# Shaping a Minibinder Against UPF0235 Protein SE16_03750

An arginine projects from a loop of the bacterial UPF0235 protein SE16_03750, and in the starting complex it met both acidic and aromatic side chains of an 86-residue helical minibinder. Around it, the target offered more basic residues, a strand bearing histidine and glutamine, and a loop containing proline and valine. None of these binders was made or assayed, so all structures and binding effects are predictions.

Target sequence: MMDLPFARSDGDGVLLTVHVQPRAARTQVAGVHGDALKIRLNAPPVDGRANDALCAFLAEMFGVPRRAVEIVQGDTARRKIVRIEGVTLQDVGNCLA

Starting binder: SEIEEVIEEFREYYINYLEKAEKYLAKALKRIDVAALLKKLKSMNEEEYQDFHDEVYEEILKEGGSEKVANAADSLLYLYYLIAHQ

Modelled complex:
């Protein structure tokens, strides 16, 4: 199970290191590589559409409001750090098991 | 068509990067000719393509291409993929 190299606690939430792949056929988690959670997005990387898709996907996955999900680093890069408020590392492990 | 949609997106967002995108894409693909590229892409299922185009994107960044150039090149690669599967 539960080696989560892509996640760490941050106050009342977590920080996820993600690697985003836009223009995918389906939005889905596509595994773990190194210290990043690979996420494929069915969205083009224009006008913030990929970022919106990422935040919506994570919000739905963890059952939190969209406003609880924020890209805190890497807004224009495929490697990003995302903060999710109101989620624990155990929640992350359980959702991704 | 989806091909037409991707062409219009490229024109709107990436046209100023076309020359660099073509250069970096060709380098990342080891200057494969177009016919060989189309045959290679036609042989891929969707999952294989997802891994492939992510690898190409990362190679372009590794070789010094900007995020914008790499995204433009990825859009060109996707056009080739759509053409190969027409």
């Amino acid at each position: 199970m539960m080696d989560l190299p892509f996640a760490r606690s941050d106050g009342d939430g977590v920080l996820l290191t993600v690697h985003v792949q836009p223009r995918a056929a389906r939005t889905q988690v596509a595994g773990v590589h190194g210290d990043a959670l690979k996420i494929r997005l069915n969205a083009p990387p224009v006008d913030g559409r990929a970022n919106d898709a990422l935040c919506a996907f994570l919000a739905e996955m963890f059952g939190v409001p969209r406003r609880a999900v924020e890209i805190v680093q890497g807004d224009t890069a495929r490697r990003k750090i995302v903060r999710i408020e109101g989620v624990t590392l155990q929640d992350v492990g359980n959702c991704l098991a | 068509s989806e091909i037409e949609e991707v062409i219009e997106e490229f024109r709107e967002y990436y046209i100023n990067y076309l020359e660099k995108a073509e250069k970096y894409l060709a380098k990342a693909l080891k200057r494969i000719d177009v016919a060989a590229l189309l045959k290679k892409l036609k042989s891929m299922n969707e999952e294989e393509y997802q891994d492939f185009h992510d690898e190409v994107y990362e190679e372009i960044l590794k070789e010094g291409g900007s995020e914008k150039v790499a995204n433009a090149a990825d859009s060109l690669l996707y056009l080739y993929y759509l053409i190969a599967h027409q």

Each round made one substitution in the parent, the best design up to that point. Substituted residues always belong to the binder.

## The strand face and its neighboring loops

Round 1 changed Asp54 to Leu in helix 3. The aspartate had formed salt bridges with the target's Lys38 and Arg78, hydrogen-bonded to His19 and rested against Gln21. The variant underperformed in silico. It could not be placed reliably on the target, plausibly because leucine offers these polar partners neither charge nor hydrogen bonds.

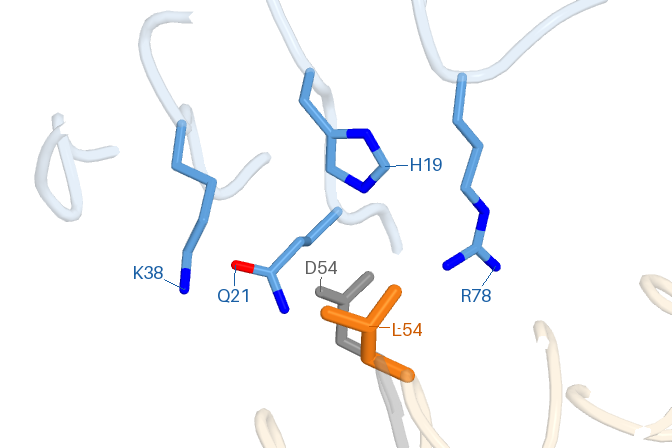
Asp54 to Leu, with the old side chain in gray, the new one in orange, and the target's His19, Gln21, Lys38 and Arg78 in blue. Only one of the repeated predictions is pictured each time, with dashes for its possible hydrogen bonds; only those that persist from model to model count as bonds in the text.

Round 2 changed Asn71 to Tyr in helix 4, where the asparagine lay against the target's Pro45. The result was inferior by the score. No dependable pose emerged, so crowding by the larger ring is only a guess at the cause.

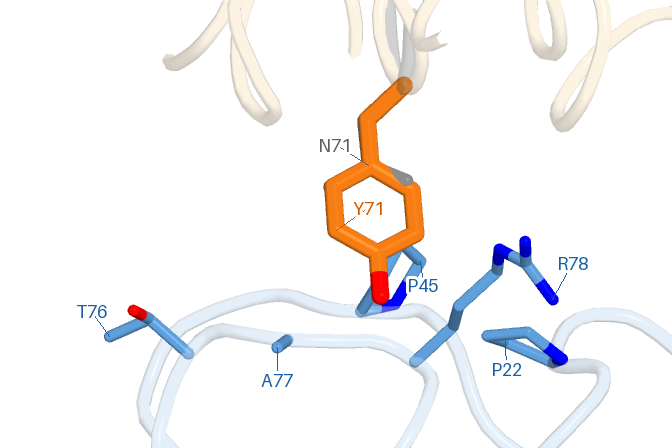
Asn71 to Tyr, near the target's Pro22, Pro45 and Arg78.

Round 3 changed Asp54 to Gly, removing the side chain that met the target's His19, Gln21, Lys38 and Arg78. By the model, this design was less likely to bind, and its placement was uncertain. Since both leucine and glycine fell short, loss of the carboxylate seemed a likelier explanation than size, though glycine can also loosen a helix.

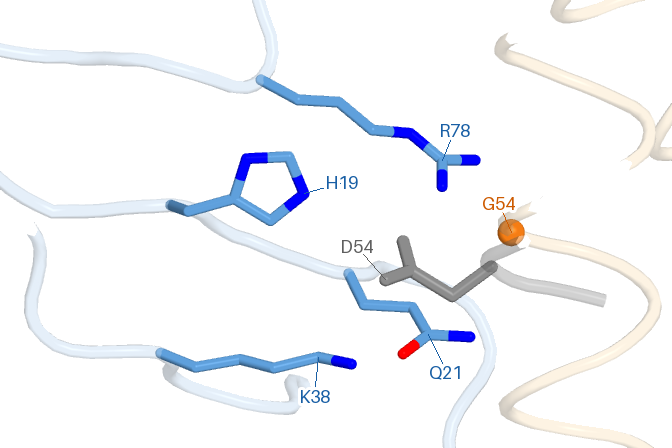
Asp54 to Gly, with the target's His19, Gln21, Lys38 and Arg78.

Round 4 changed Gln50 to Arg in helix 3. The glutamine had hydrogen-bonded to the target's Gln21 and touched Ala24 and Arg40. The substitution was predicted to be damaging. The pose was unresolved, but a long cation may fit poorly beside the target's Arg40.

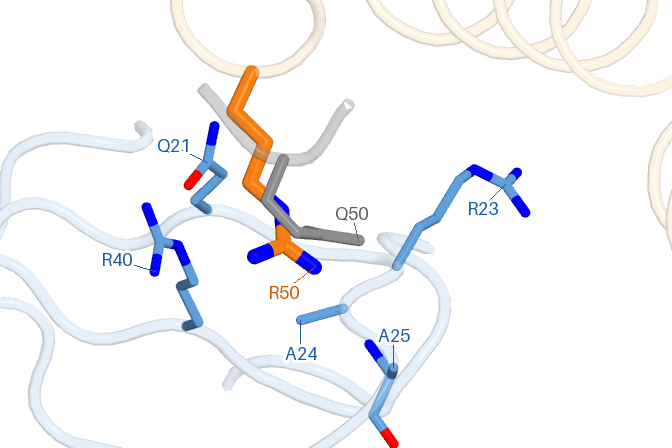
Gln50 to Arg, beside the target's Gln21, Ala24 and Arg40.

Round 5, still working from the starting design, changed His53 to Asp in helix 3. The histidine had leaned on the target's Gln21 and hydrogen-bonded to it. This variant outperformed the parent in silico by a wide margin and replaced it.

Asp53 formed a salt bridge with the target's Arg78, and the extra negative charge facing a basic site probably explains the gain. Other contacts shifted too. The binder's Glu46, Asp54 and Glu67 gained hydrogen bonds to the target's Ala25 backbone, Gln21 and Thr76, respectively. Meanwhile, the binder's Glu47 lost its salt bridge to Arg40, and Gln50 gave up its hydrogen bond to Gln21 and its contact with Ala24.

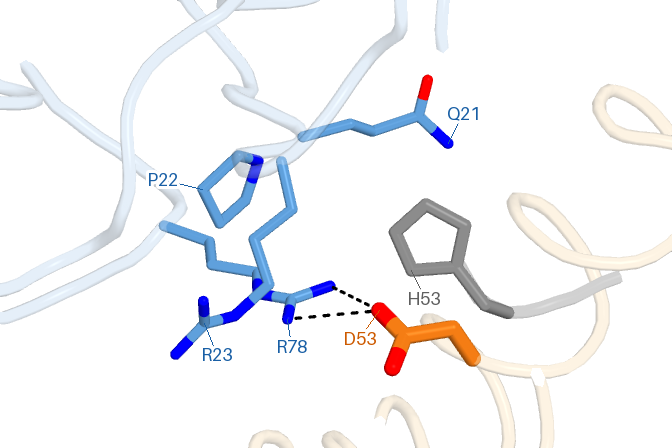
His53 to Asp, with the target's Gln21, Pro22, Arg23 and Arg78.

## Helix 1 and the surroundings of Arg78

Round 6 changed Glu9 to Arg in helix 1. In the Asp53 parent, the glutamate paired with the target's Arg23 and Arg49 and touched Pro44. The charge reversal was inferior by the score. Arg9 lay against the target's Pro44 and Val46 but came close to Arg49, suggesting that repulsion had replaced attraction.

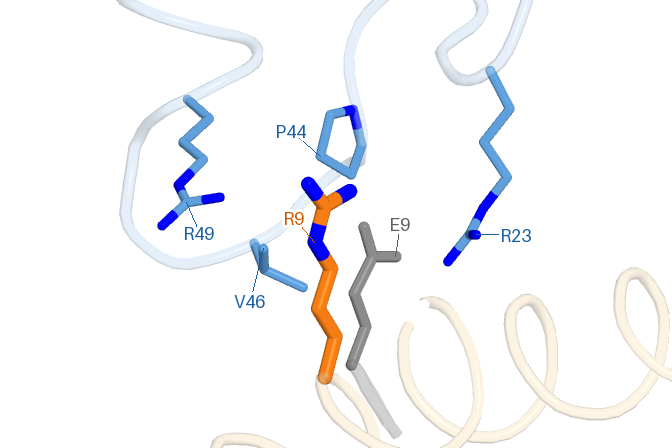
Glu9 to Arg, among the target's Arg23, Pro44, Val46 and Arg49.

Round 7 changed Asp54 to Asn. The aspartate now nestled against the target's His19 and Gln21, hydrogen-bonding to both, and formed a salt bridge with Arg78. The model made this variant far less likely to bind. Asn54 hydrogen-bonded to Gln21 and Arg78 but lost His19 and the ionic pairing. Asparagine is nearly the same shape as aspartate, so this comparison points to the carboxylate itself.

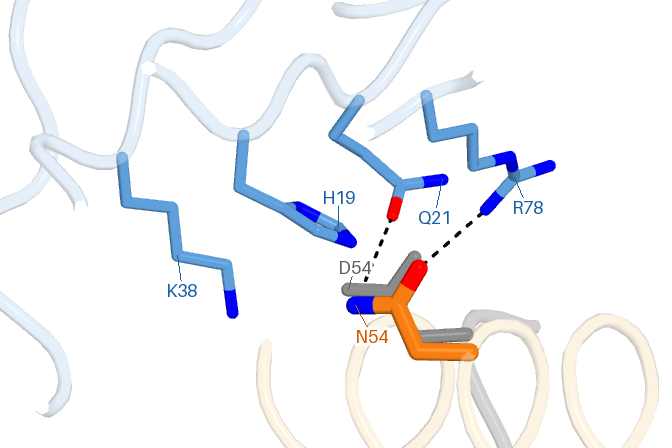
Asp54 to Asn, facing the target's His19, Gln21, Lys38 and Arg78.

Round 8 changed Tyr13 to Asp in helix 1, replacing a ring that covered the target's Val46 and Asp47. The design underperformed in silico. Asp13 still touched Val46, but put its charge near that of Asp47. Even on a largely basic site, an added acid can apparently be a liability when its immediate neighbor is acidic.

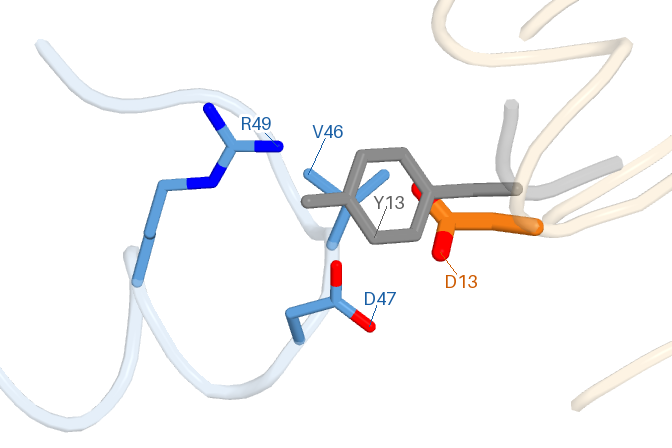
Tyr13 to Asp, near the target's Val46, Asp47 and Arg49.

Round 9 changed Tyr57 to Phe in helix 3, where the tyrosine rested on the target's Arg78. The substitution was predicted to be tolerated, with no clear gain, so the parent kept tyrosine. Phe57 preserved the Arg78 contact, suggesting that the ring mattered more than the hydroxyl. The binder's Asp54 stopped packing against Gln21 and its Glu67 lost the hydrogen bond to Thr76, at no evident cost.

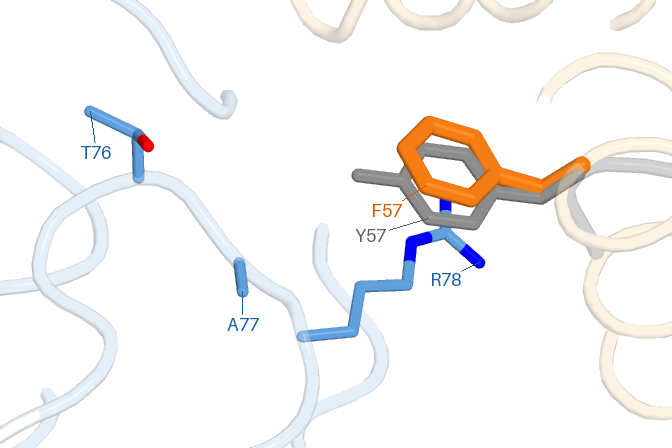
Tyr57 to Phe, beside the target's Thr76, Ala77 and Arg78.

## Helix 3 along the target's strands

Round 10 changed Asp54 to Gln, again at the position touching the target's His19, Gln21 and Arg78. By the score, it was inferior to the parent. Gln54 hydrogen-bonded to His19 and Arg78, but the salt bridge and the Gln21 contacts were gone. As with asparagine, neutral hydrogen bonds seemed unable to replace the charge.

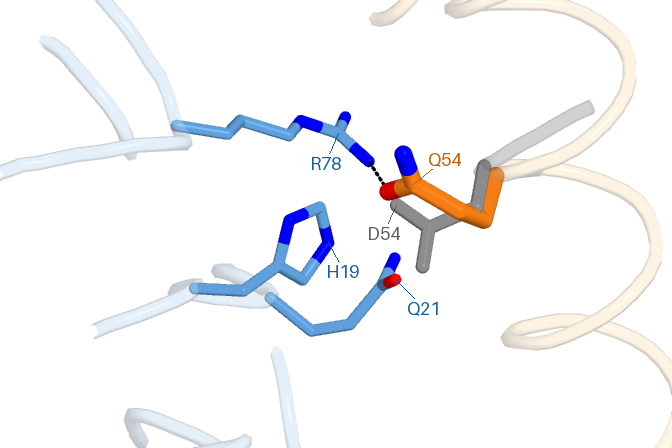
Asp54 to Gln, with the target's His19, Gln21 and Arg78.

Round 11 changed Gln50 to Ser. In this parent, the glutamine simply lay against the target's Gln21. The change was predicted to be severely damaging. Ser50 kept that contact and added hydrogen bonds to the target's Gln21 and Lys38, yet the binder's Glu46 let go of Ala25 and Asp54 lost its hydrogen bond to Gln21. A short polar side chain may have gained local bonds at its neighbors' expense.

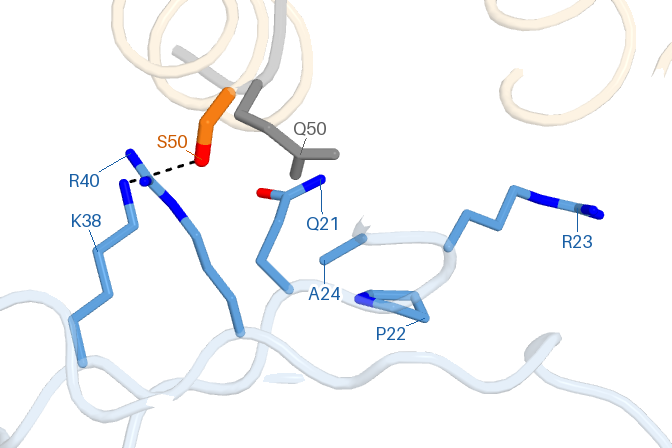
Gln50 to Ser, near the target's Gln21, Ala24, Lys38 and Arg40.

Round 12 changed Glu58 to His, at a helix 3 position that only grazed the target's His19. The variant was less likely to bind, by the model. His58 was similarly peripheral, and the binder's Asp54 no longer packed against Gln21. These contacts do not readily explain the result, though losing negative charge may have contributed.

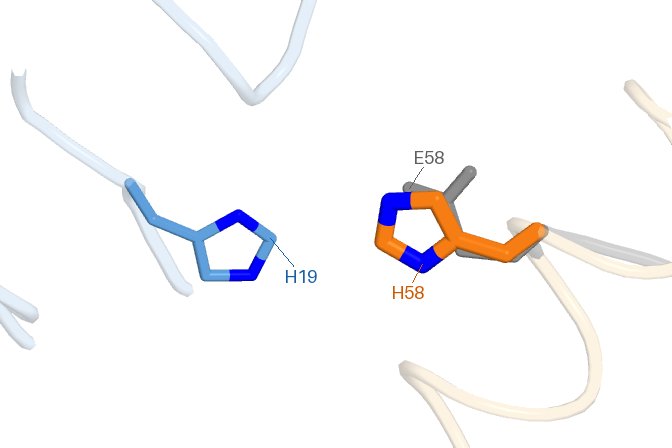
Glu58 to His, with the target's His19.

## The loops facing helices 4 and 1

Round 13 changed Asp74 to Lys in helix 4, where the aspartate formed salt bridges with the target's Arg23 and Arg78. This design underperformed badly in silico. No trustworthy pose was found, consistent with repulsion from a positive charge set between arginines.

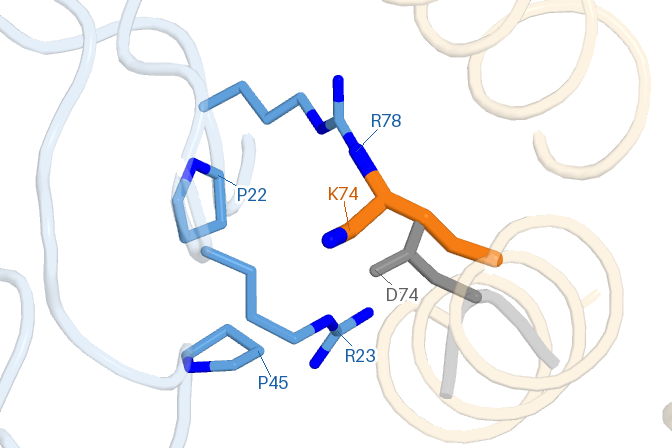
Asp74 to Lys, among the target's Pro22, Arg23, Pro45 and Arg78.

Round 14 changed Tyr14 to Phe in helix 1. The tyrosine had hydrogen-bonded to the backbone of the target's Pro45 and pressed against Val46. The result was far inferior by the score.

Phe14 made no consistent contact with the target. The binder's Tyr13 also came away from Val46 and Asp47, and Asp54 lost its hydrogen bond to Gln21, although Gln50 gained one to the target's Arg23 backbone. The hydroxyl probably anchored helix 1 to the loop, which would explain why a change tolerated at position 57 was costly here.

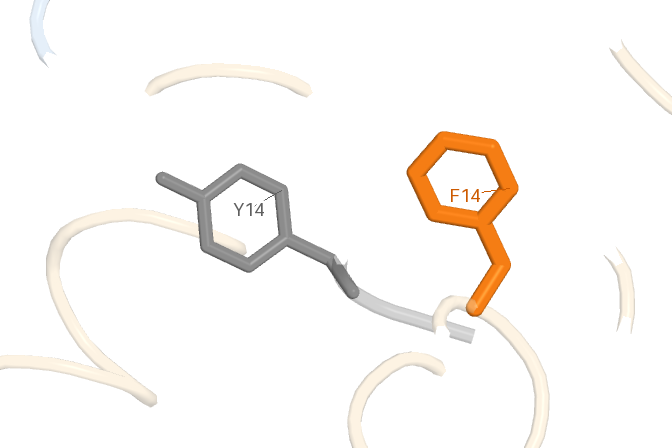
Tyr14 to Phe, with the old binder overlaid on the new pose and no target residue near enough to draw.

## The surface between Gln21 and Arg40

Round 15 changed Gln50 to Asn, shortening the side chain that rested on the target's Gln21. By the model, binding became much less likely. Asn50 still touched Gln21 and made a backbone hydrogen bond with it. The binder's Asp53 also gained a hydrogen bond to Gln21, while Asp54 left Gln21 and paired with the target's Lys38. As with serine, a short polar residue seemed to rearrange the surrounding network unfavorably.

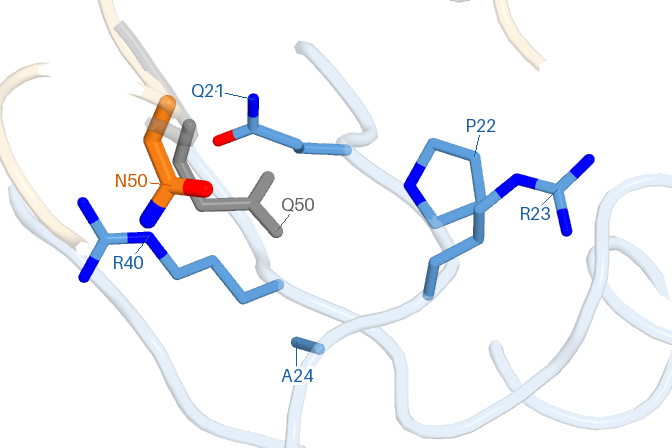
Gln50 to Asn, beside the target's Gln21, Ala24 and Arg40.

Round 16 changed Gln50 to Leu, replacing the amide that lay against the target's Gln21 with a branched hydrocarbon. The substitution was predicted to be advantageous and was kept. Leu50 settled against the target's Ala24 and Arg40, and the binder's Asp51 gained a hydrogen bond to Gln21. Leucine probably suited the alanine methyl and the arginine's aliphatic stem while leaving Gln21 to the nearby acids.

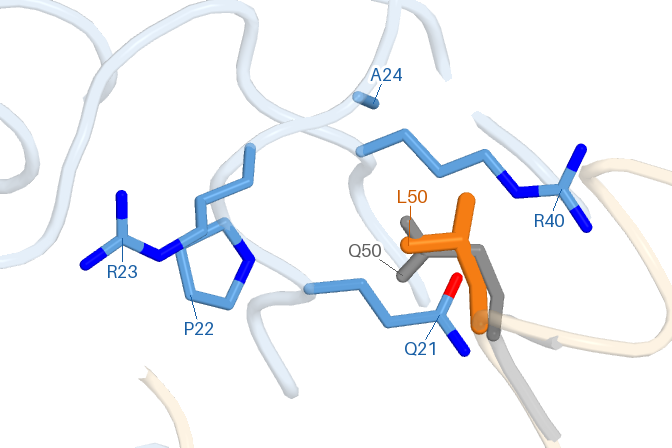
Gln50 to Leu, beside the target's Gln21, Ala24 and Arg40.

## The whole interface

The best design carried His53 to Asp and Gln50 to Leu. It far outperformed the starting binder in silico, and its interface was predicted with confidence.

Final binder: SEIEEVIEEFREYYINYLEKAEKYLAKALKRIDVAALLKKLKSMNEEEYLDFDDEVYEEILKEGGSEKVANAADSLLYLYYLIAHQ

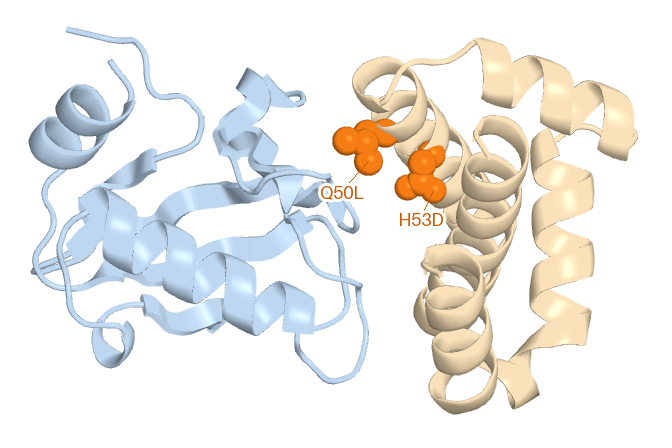
The final complex, with the target in pale blue, the binder in pale orange, and the substituted Leu50 and Asp53 side chains as orange spheres.

The predictions favored a binder with acids facing the target's arginines: Asp53 and Asp54 at Arg78, Glu9 at Arg23, and Asp74 between them. Asp54 also engaged the target's His19 and Gln21, and none of the neutral replacements tried could match it. At the edge, glutamate was preferred to histidine at binder position 58.

Around these charges, the predictions favored the binder's Tyr13 and Tyr14 against the Val46 loop, with the Tyr14 hydroxyl intact. Position 57 accepted either tyrosine or phenylalanine over the target's Arg78, and position 50 did best with nonpolar leucine against Ala24 and Arg40. They disfavored positive charges near the target's arginines, an acid beside its Asp47, a bulky ring at binder position 71, and short polar side chains at position 50, even when those made new hydrogen bonds.